# An antibody Fv against 4957_t:CDS:1

The surface covered by this antibody Fv was a largely polar, helical stretch of 4957_t:CDS:1, a Glomeromycetes protein, together with two neighboring loops. All structures and effects described here came from computational prediction, not measurement.

Target, possibly one domain of the protein: MNPSTTLEFMKSCAESSAACINCAQNMRDEGCAQQCRTNAALADCAEKLIALNAPQAINVAQLTIESAKHCNEICCQHQNEHCQACSQAAKNLAESLTHYQTLIKGTH

Starting Fv: VH: QVQLQQPGAELVKPGASVKLSCKASGYTSTNQWIHWVKQRPGRGLEWIGRINFGDGDTAYNEKFKSKATLQVDKPSSTAYMQLSSLTSEDSAVYYCARLLPHRYVGGSYWGQGTTLTVSS VL: QAVVTQESALTTSPGETVTLTCRSSTGAVDEWNFANWVQEKPDHLFTGLIGGVKYRLPGVPARFSGSLIGDKAALTITGGQTEDEAIYFCALLHNRLWVFGGGTKLTVL

Predicted complex (target, then binder):
Amino acid sequence: MNPSTTLEFMKSCAESSAACINCAQNMRDEGCAQQCRTNAALADCAEKLIALNAPQAINVAQLTIESAKHCNEICCQHQNEHCQACSQAAKNLAESLTHYQTLIKGTH
Amino acid sequence: QVQLQQPGAELVKPGASVKLSCKASGYTSTNQWIHWVKQRPGRGLEWIGRINFGDGDTAYNEKFKSKATLQVDKPSSTAYMQLSSLTSEDSAVYYCARLLPHRYVGGSYWGQGTTLTVSS
Amino acid sequence: QAVVTQESALTTSPGETVTLTCRSSTGAVDEWNFANWVQEKPDHLFTGLIGGVKYRLPGVPARFSGSLIGDKAALTITGGQTEDEAIYFCALLHNRLWVFGGGTKLTVL
Repeated sequence: MNPSTTLEFMKSCAESSAACINCAQNMRDEGCAQQCRTNAALADCAEKLIALNAPQAINVAQLTIESAKHCNEICCQHQNEHCQACSQAAKNLAESLTHYQTLIKGTH
Repeated sequence: QVQLQQPGAELVKPGASVKLSCKASGYTSTNQWIHWVKQRPGRGLEWIGRINFGDGDTAYNEKFKSKATLQVDKPSSTAYMQLSSLTSEDSAVYYCARLLPHRYVGGSYWGQGTTLTVSS
Repeated sequence: QAVVTQESALTTSPGETVTLTCRSSTGAVDEWNFANWVQEKPDHLFTGLIGGVKYRLPGVPARFSGSLIGDKAALTITGGQTEDEAIYFCALLHNRLWVFGGGTKLTVL
């Protein structure tokens, strides 16, 4: 996997983490806020492991994909801008990491 | 686990208003949305809207925006739907539900429904 | 607005596999529509079966499974039983709002 492709996966992780932290700080729905914090933690972990080409990255990516789908589902139902941004970033992350897994499984 | 309790029936006159209740027991913070659904015979199900226990945020089906008003009372864990200017078209069974089952959130749960009869 | 379409009626026999489908007028159903399946039995008894396309709710028998098949969400009952005779509704999330299908009456003979 070339370096520019690796950086795109890492970028999607970083963007989702940032959007989810911002969303968690600005909302009163504690269930949604808790899921946003969880997604941010997993995205941060996935970013680092992808950067390291660590063997654990594929499993953490799977956990992050499922977290991001749940985050999208619950945050997209809130009308405010920071929840809409968080839900879209989570969707982008889930799609990006699905592609990552396909590439890693195809090269090993 | 999560249970949604609704009164079984309400009888009201045309032109009046009614406030239907939905008490959530066993509630967790991970999914705070309560959805409301209308069922008439032969008409299937219609999603009315949702309300969030955490912040009171709402969303409505456009068809019901002038008919329904959703509220929550957080201390009692009770969601309410007020229906105004009642007509015979409002006679139906009304359910509250949690519609977002995911393995991290638990299950999708439905109240038993309240049968609303609008009759002169 | 989005219209969600289901088969109006299906017939199966005990032990058979049957698949119910859920189609959207706006395009292919995918994982971002978070398809839900609910069962209605007599006296307005609603039981949630599947959420998020494929996630079976606690207590739901393993013979119920959810998936995406082609452009549709699907509920498959593997080895159907007489007690599975019911009306099955799907719901899809479109533009952050839920839309129910018309329901499928499943008859088990």

Numbering is sequential along each chain. In the starting design, the first baseline, the heavy chain lay mainly over the target loops around Asp29 and His78, and the light chain over the helices bearing Glu73 and Lys91.

## The light chain along the helices

Mutating light-chain tyrosine 55 to isoleucine, in CDR-L2, was predicted to be neutral. The tyrosine had only grazed target Glu66 and isoleucine made no lasting contact, so there was apparently little to lose.

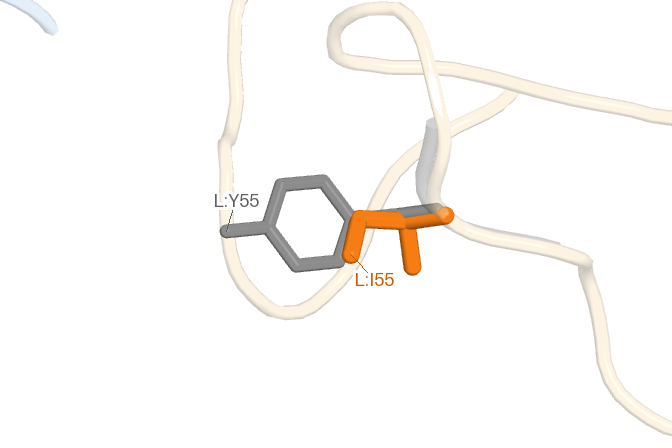
Light-chain tyrosine 55 to isoleucine, with the old binder laid onto the new pose and the old side chain gray, the new orange and no target residue (otherwise blue) near enough to draw. Dashes in these pictures mark polar contacts in a single prediction; the discussion ignores those that don't recur across predictions.

Light-chain phenylalanine 34 to tyrosine, in CDR-L1, left predicted affinity about the same. The ring still packed on target Glu73, and tyrosine added hydrogen bonds to Asn72 and the Glu73 backbone. These brought no clear gain, and the mutation was not kept.

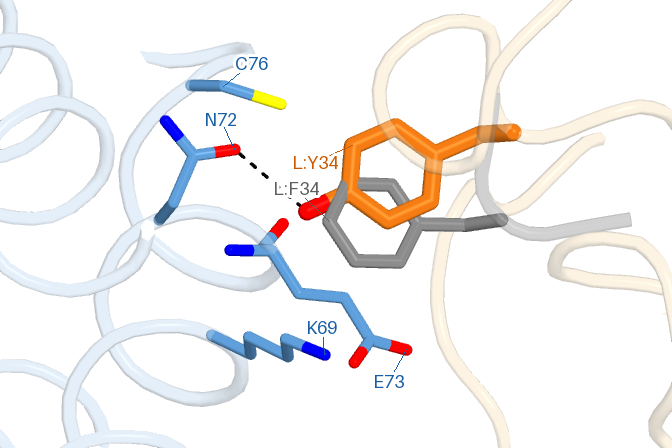
Light-chain phenylalanine 34 to tyrosine, with target Lys69, Asn72, Glu73 and Cys76.

Changing light-chain arginine 96 to tyrosine, in CDR-L3, was also predicted to be neutral. Arginine had hydrogen-bonded to the target's Cys76 backbone and packed on Cys76 and Gln84; tyrosine lay against Gln79 and Gln84. The pose shifted, and new heavy-chain contacts with target Cys76 and Gln77 may have offset those lost at Asp29.

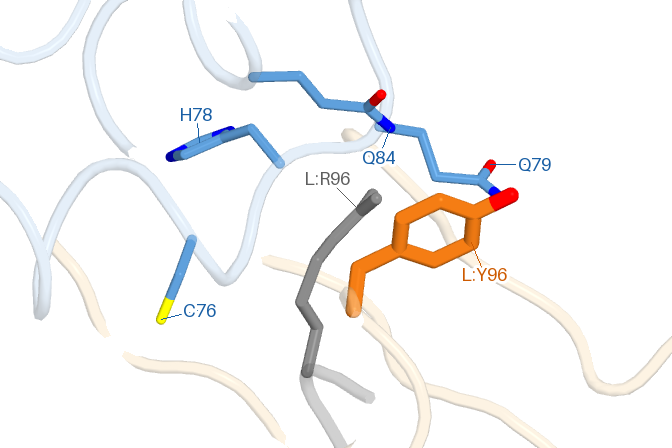
Light-chain arginine 96 to tyrosine, with target Cys76, His78, Gln79 and Gln84.

## The heavy chain over the His78 loop

A mutant combining heavy-chain arginine 50 to serine, aspartate 57 to asparagine, leucine 100 to glutamate and arginine 103 to glycine was a far poorer predicted binder. In CDR-H2, Arg50 and Asp57 had hydrogen-bonded to the target backbone at Gln77 and Gln79, respectively. In CDR-H3, Leu100 had packed on target Glu73, and Arg103 had formed a salt bridge with Glu66. No reliable pose emerged, and the loss could not be assigned to one mutation.

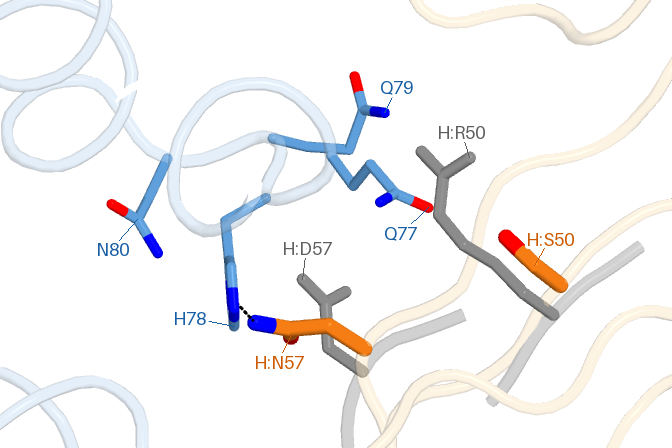
Heavy-chain aspartate 57 to asparagine and arginine 50 to serine, with target Gln77, His78, Gln79 and Asn80.

Heavy-chain aspartate 57 to glutamate and tyrosine 104 to tryptophan, with light-chain lysine 54 to serine, gave higher predicted affinity and became the baseline. The longer Glu57 kept the bond to the target's Gln79 backbone and also reached His78, packing and hydrogen-bonding there. Trp104 in CDR-H3 packed on target Glu66 and Ser67, where tyrosine had made no stable contact. Neither residue at light-chain 54 engaged the target, so the added heavy-chain reach seemed the likelier cause.

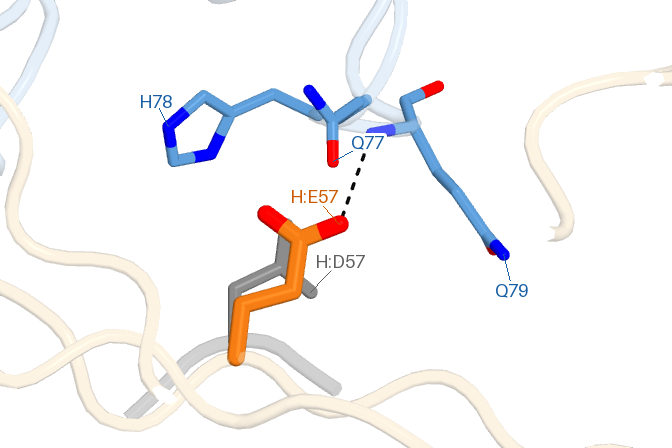
Heavy-chain aspartate 57 to glutamate, with target Gln77, His78 and Gln79.

## CDR-L3 beside Cys76

On this baseline, light-chain arginine 96 to tyrosine was predicted to be strongly deleterious. Tyrosine preserved packing on target Cys76 and Gln84 but lost hydrogen bonds to both, and the pose shifted, again costing contacts at Asp29. Heavy-chain Arg103 also came near the like-charged target Lys69. That repulsion and the lost Gln84 bond, which the starting design lacked, might explain why the same mutation cost more here.

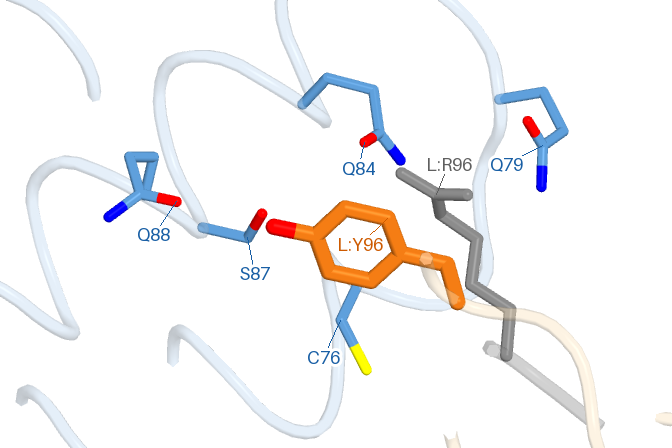
Light-chain arginine 96 to tyrosine, with target Cys76, Gln79, Gln84, Ser87 and Gln88.

The mutant carrying heavy-chain tryptophan 104 to methionine, light-chain tyrosine 55 to arginine and light-chain arginine 96 to methionine was expected to be a weaker binder. Met104 gave up the packing on target Glu66 and Ser67. Met96, lacking arginine's hydrogen-bond donors, retained only packing on target Cys76, while light-chain 55 stayed out of contact. The pose moved, and either methionine could have been responsible.

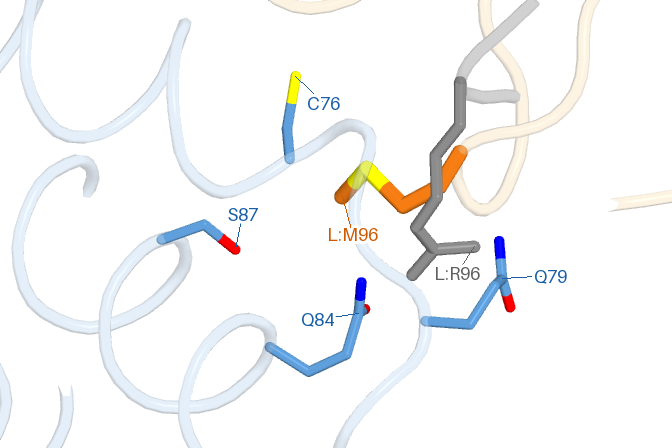
Light-chain arginine 96 to methionine, with target Cys76, Gln79, Gln84 and Ser87.

## CDR-H2 between the target loops

Predicted affinity was much lower with heavy-chain arginine 50 to threonine, heavy-chain aspartate 55 to lysine and light-chain tyrosine 55 to arginine. No dependable pose was found. Threonine was probably too short to replace Arg50 against target Gln77, and lysine put a positive charge where Asp55 had brushed target Arg28. The light-chain position had been out of contact.

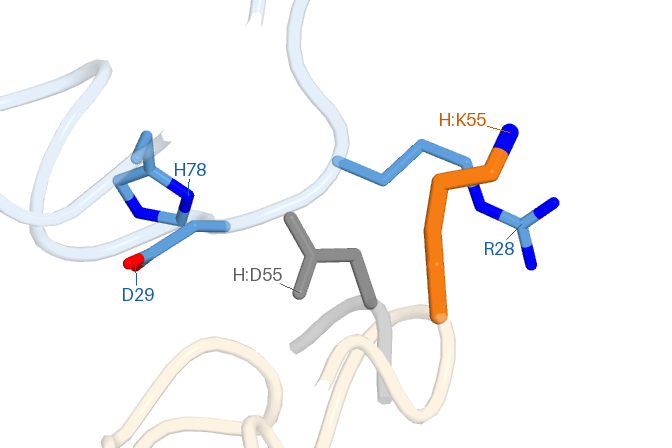
Heavy-chain aspartate 55 to lysine, laid onto the earlier design's pose, with target Arg28, Asp29 and His78.

Heavy-chain glutamate 57 to leucine alone made a far poorer predicted binder, again without a reliable pose. Glutamate had hydrogen-bonded to target His78 and the Gln79 backbone. A leucine side chain can do neither, suggesting that this site needed a polar partner.

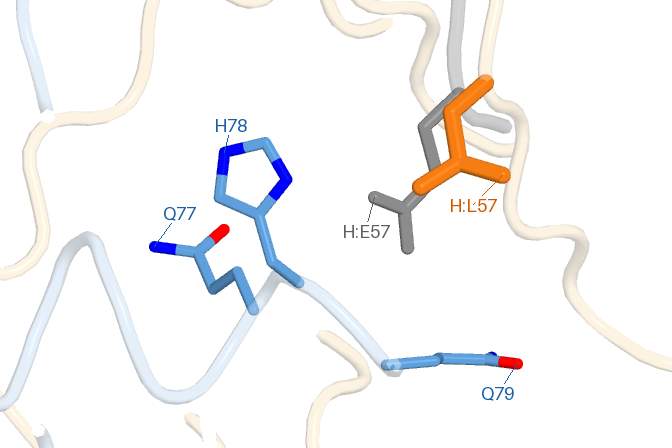
Heavy-chain glutamate 57 to leucine, laid onto the earlier design's pose, with target Gln77, His78 and Gln79.

Together, heavy-chain glycine 54 to asparagine, aspartate 55 to arginine and valine 105 to isoleucine were predicted to be deleterious. All three original residues had been marginal to the interface, and Ile105 made no persistent contact. Asn54 bonded to the target's Asp29 backbone, and Arg55 formed salt bridges with Asp29 and Glu30. However, heavy-chain Gln32 and Asn52 lost their earlier hold on that loop, which may have outweighed the gains.

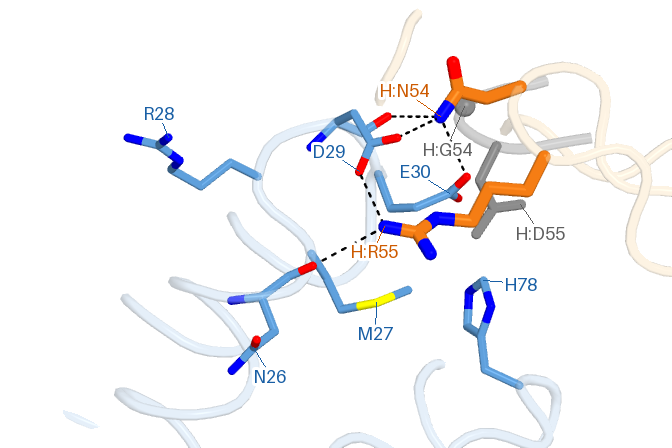
Heavy-chain aspartate 55 to arginine and glycine 54 to asparagine, with target Asn26 through Glu30 and His78.

Heavy-chain asparagine 52 to tyrosine, glycine 54 to valine and histidine 102 to glycine, with light-chain valine 53 to threonine, yielded a better predicted binder, the next baseline. Like asparagine, Tyr52 bonded to target Asp29 and packed on His78. Val54 remained peripheral, Gly102 gave up packing on target His70, and light-chain 53 stayed clear of the target. The pose shifted, bringing heavy-chain Asn31, Asp55 and Ala59 against target Asp29, Arg28 and Gln79, respectively, while other contacts lapsed. This repositioning may have mattered more than any one side chain.

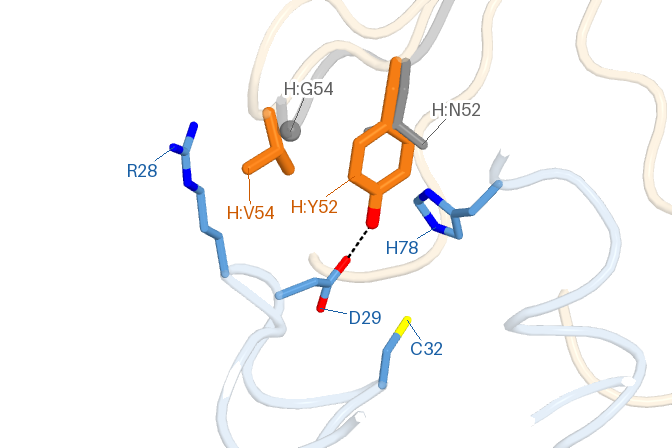
Heavy-chain asparagine 52 to tyrosine and glycine 54 to valine, the old binder laid onto the new pose, with target Arg28, Asp29, Cys32 and His78.

## The Asp29 loop and the CDR-L1 aromatics

Predicted affinity was lower for heavy-chain threonine 30 to isoleucine and aspartate 55 to glutamate, combined with light-chain tryptophan 32 to phenylalanine and leucine 97 to aspartate. Phe32, smaller and without the indole NH, lost the hydrogen bond to target Glu95 and packing on Lys69 and Ala94. Ile30 loosened CDR-H1 packing on target Asp29 and Gly31. Glu55 added a bond to the target's Arg28 backbone, and light-chain 97 contributed little either way. The tryptophan was a plausible cause, though not an isolated one.

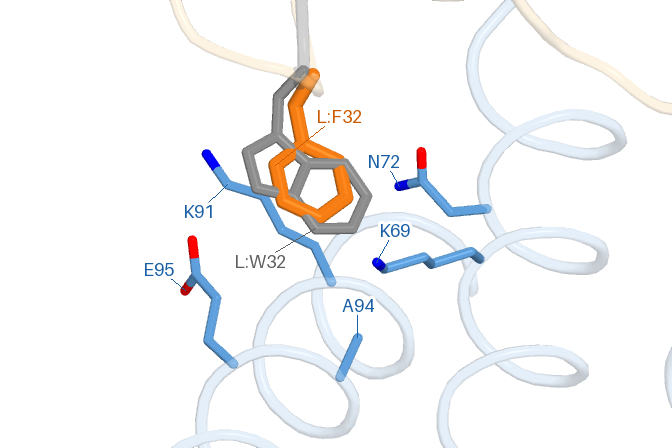
Light-chain tryptophan 32 to phenylalanine, with target Lys69, Asn72, Lys91, Ala94 and Glu95.

Heavy-chain tyrosine 52 to valine was predicted to be neutral. Contacts with target Asp29 and His78 disappeared, but light-chain Leu93, Arg96 and Trp98 gained packing on Gln77, perhaps compensating. Tyrosine thus seemed dispensable, though it stayed in the baseline.

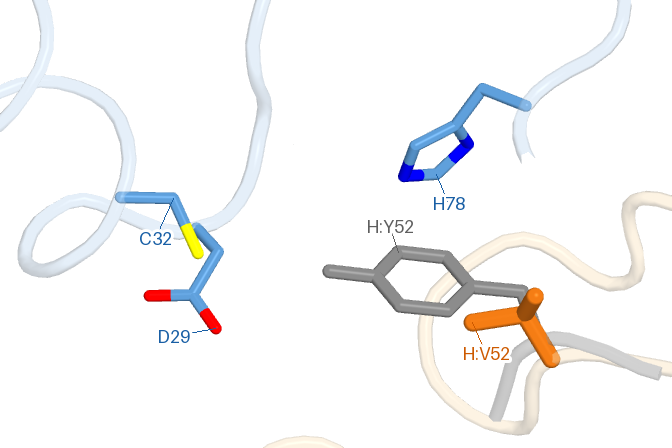
Heavy-chain tyrosine 52 to valine, with target Asp29, Cys32 and His78.

Predicted affinity hardly moved with heavy-chain serine 29 to alanine, which was not retained. This CDR-H1 serine had only skimmed target Asp29, and alanine made no regular contact, consistent with a peripheral position.

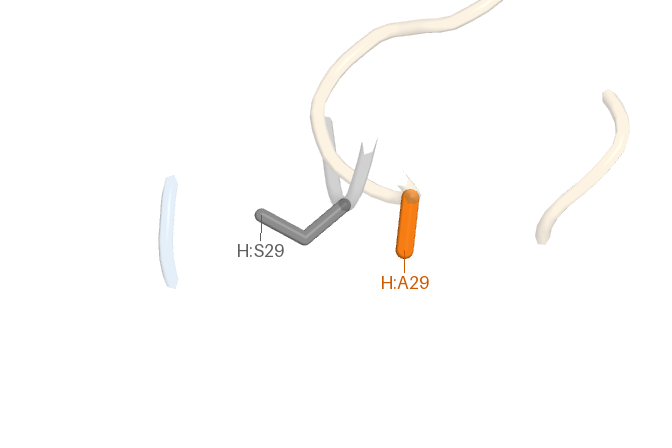
Heavy-chain serine 29 to alanine, with no target residue near enough to draw.

On this baseline, light-chain phenylalanine 34 to tyrosine was predicted to be beneficial and was kept. It again added hydrogen bonds to target Asn72 and the Glu73 backbone, but now its packing also spread from Glu73 to Asn72 and Cys76. The shifted pose may have seated the ring more snugly than in the starting design.

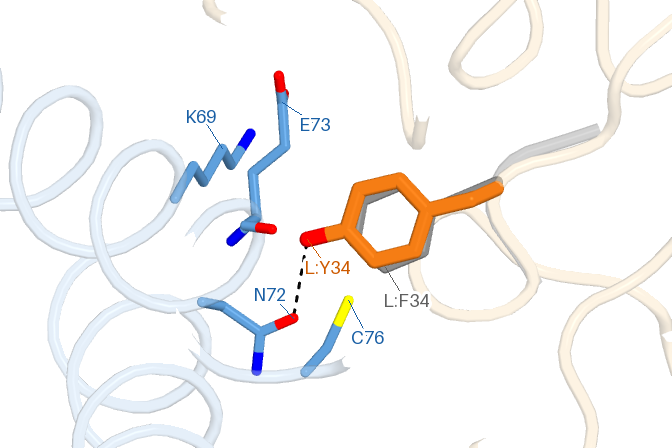
Light-chain phenylalanine 34 to tyrosine, with target Lys69, Asn72, Glu73 and Cys76.

## The interface as a whole

That mutant was the best design, expected to be a much stronger binder than the start. It carried heavy-chain Tyr52, Val54, Glu57, Gly102 and Trp104, and light-chain Tyr34, Thr53 and Ser54.

Final Fv: VH: QVQLQQPGAELVKPGASVKLSCKASGYTSTNQWIHWVKQRPGRGLEWIGRIYFVDGETAYNEKFKSKATLQVDKPSSTAYMQLSSLTSEDSAVYYCARLLPGRWVGGSYWGQGTTLTVSS VL: QAVVTQESALTTSPGETVTLTCRSSTGAVDEWNYANWVQEKPDHLFTGLIGGTSYRLPGVPARFSGSLIGDKAALTITGGQTEDEAIYFCALLHNRLWVFGGGTKLTVL

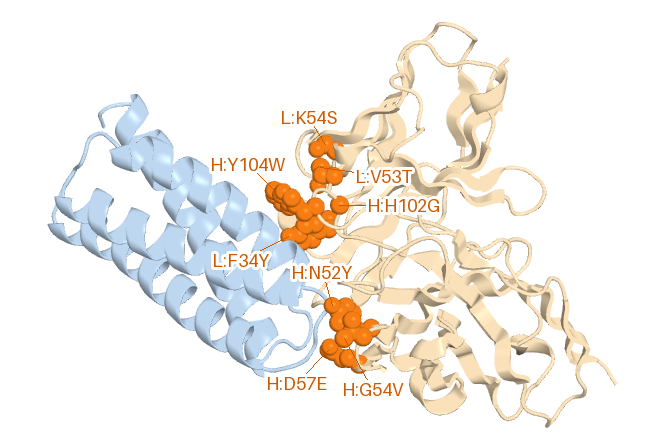
The final complex, with the target pale blue, the binder pale orange and side chains differing from the start as orange spheres.

The predictions favored long polar side chains around target Cys76 to Gln79: glutamate at heavy-chain 57, arginine at light-chain 96 and, on less direct evidence, arginine at heavy-chain 50. Along the helices they favored aromatics able to hydrogen-bond, namely light-chain Tyr34 and probably Trp32. Heavy-chain Trp104 ended up against target Lys69, His70 and Glu73, with the CDR-H3 backbone bonding to Glu73. Salt bridges from heavy-chain Arg103 to target Glu66 and light-chain Glu31 to target Lys69 flanked this patch.

Heavy-chain 29 and 52 and light-chain 55 each tolerated a substitution. The changes to avoid, in these models, were leucine at heavy-chain 57 and replacing light-chain Arg96 once its neighbors had changed. Shortening heavy-chain Arg50 or placing a positive charge at heavy-chain 55 also looked unfavorable, although both were tested only alongside other mutations.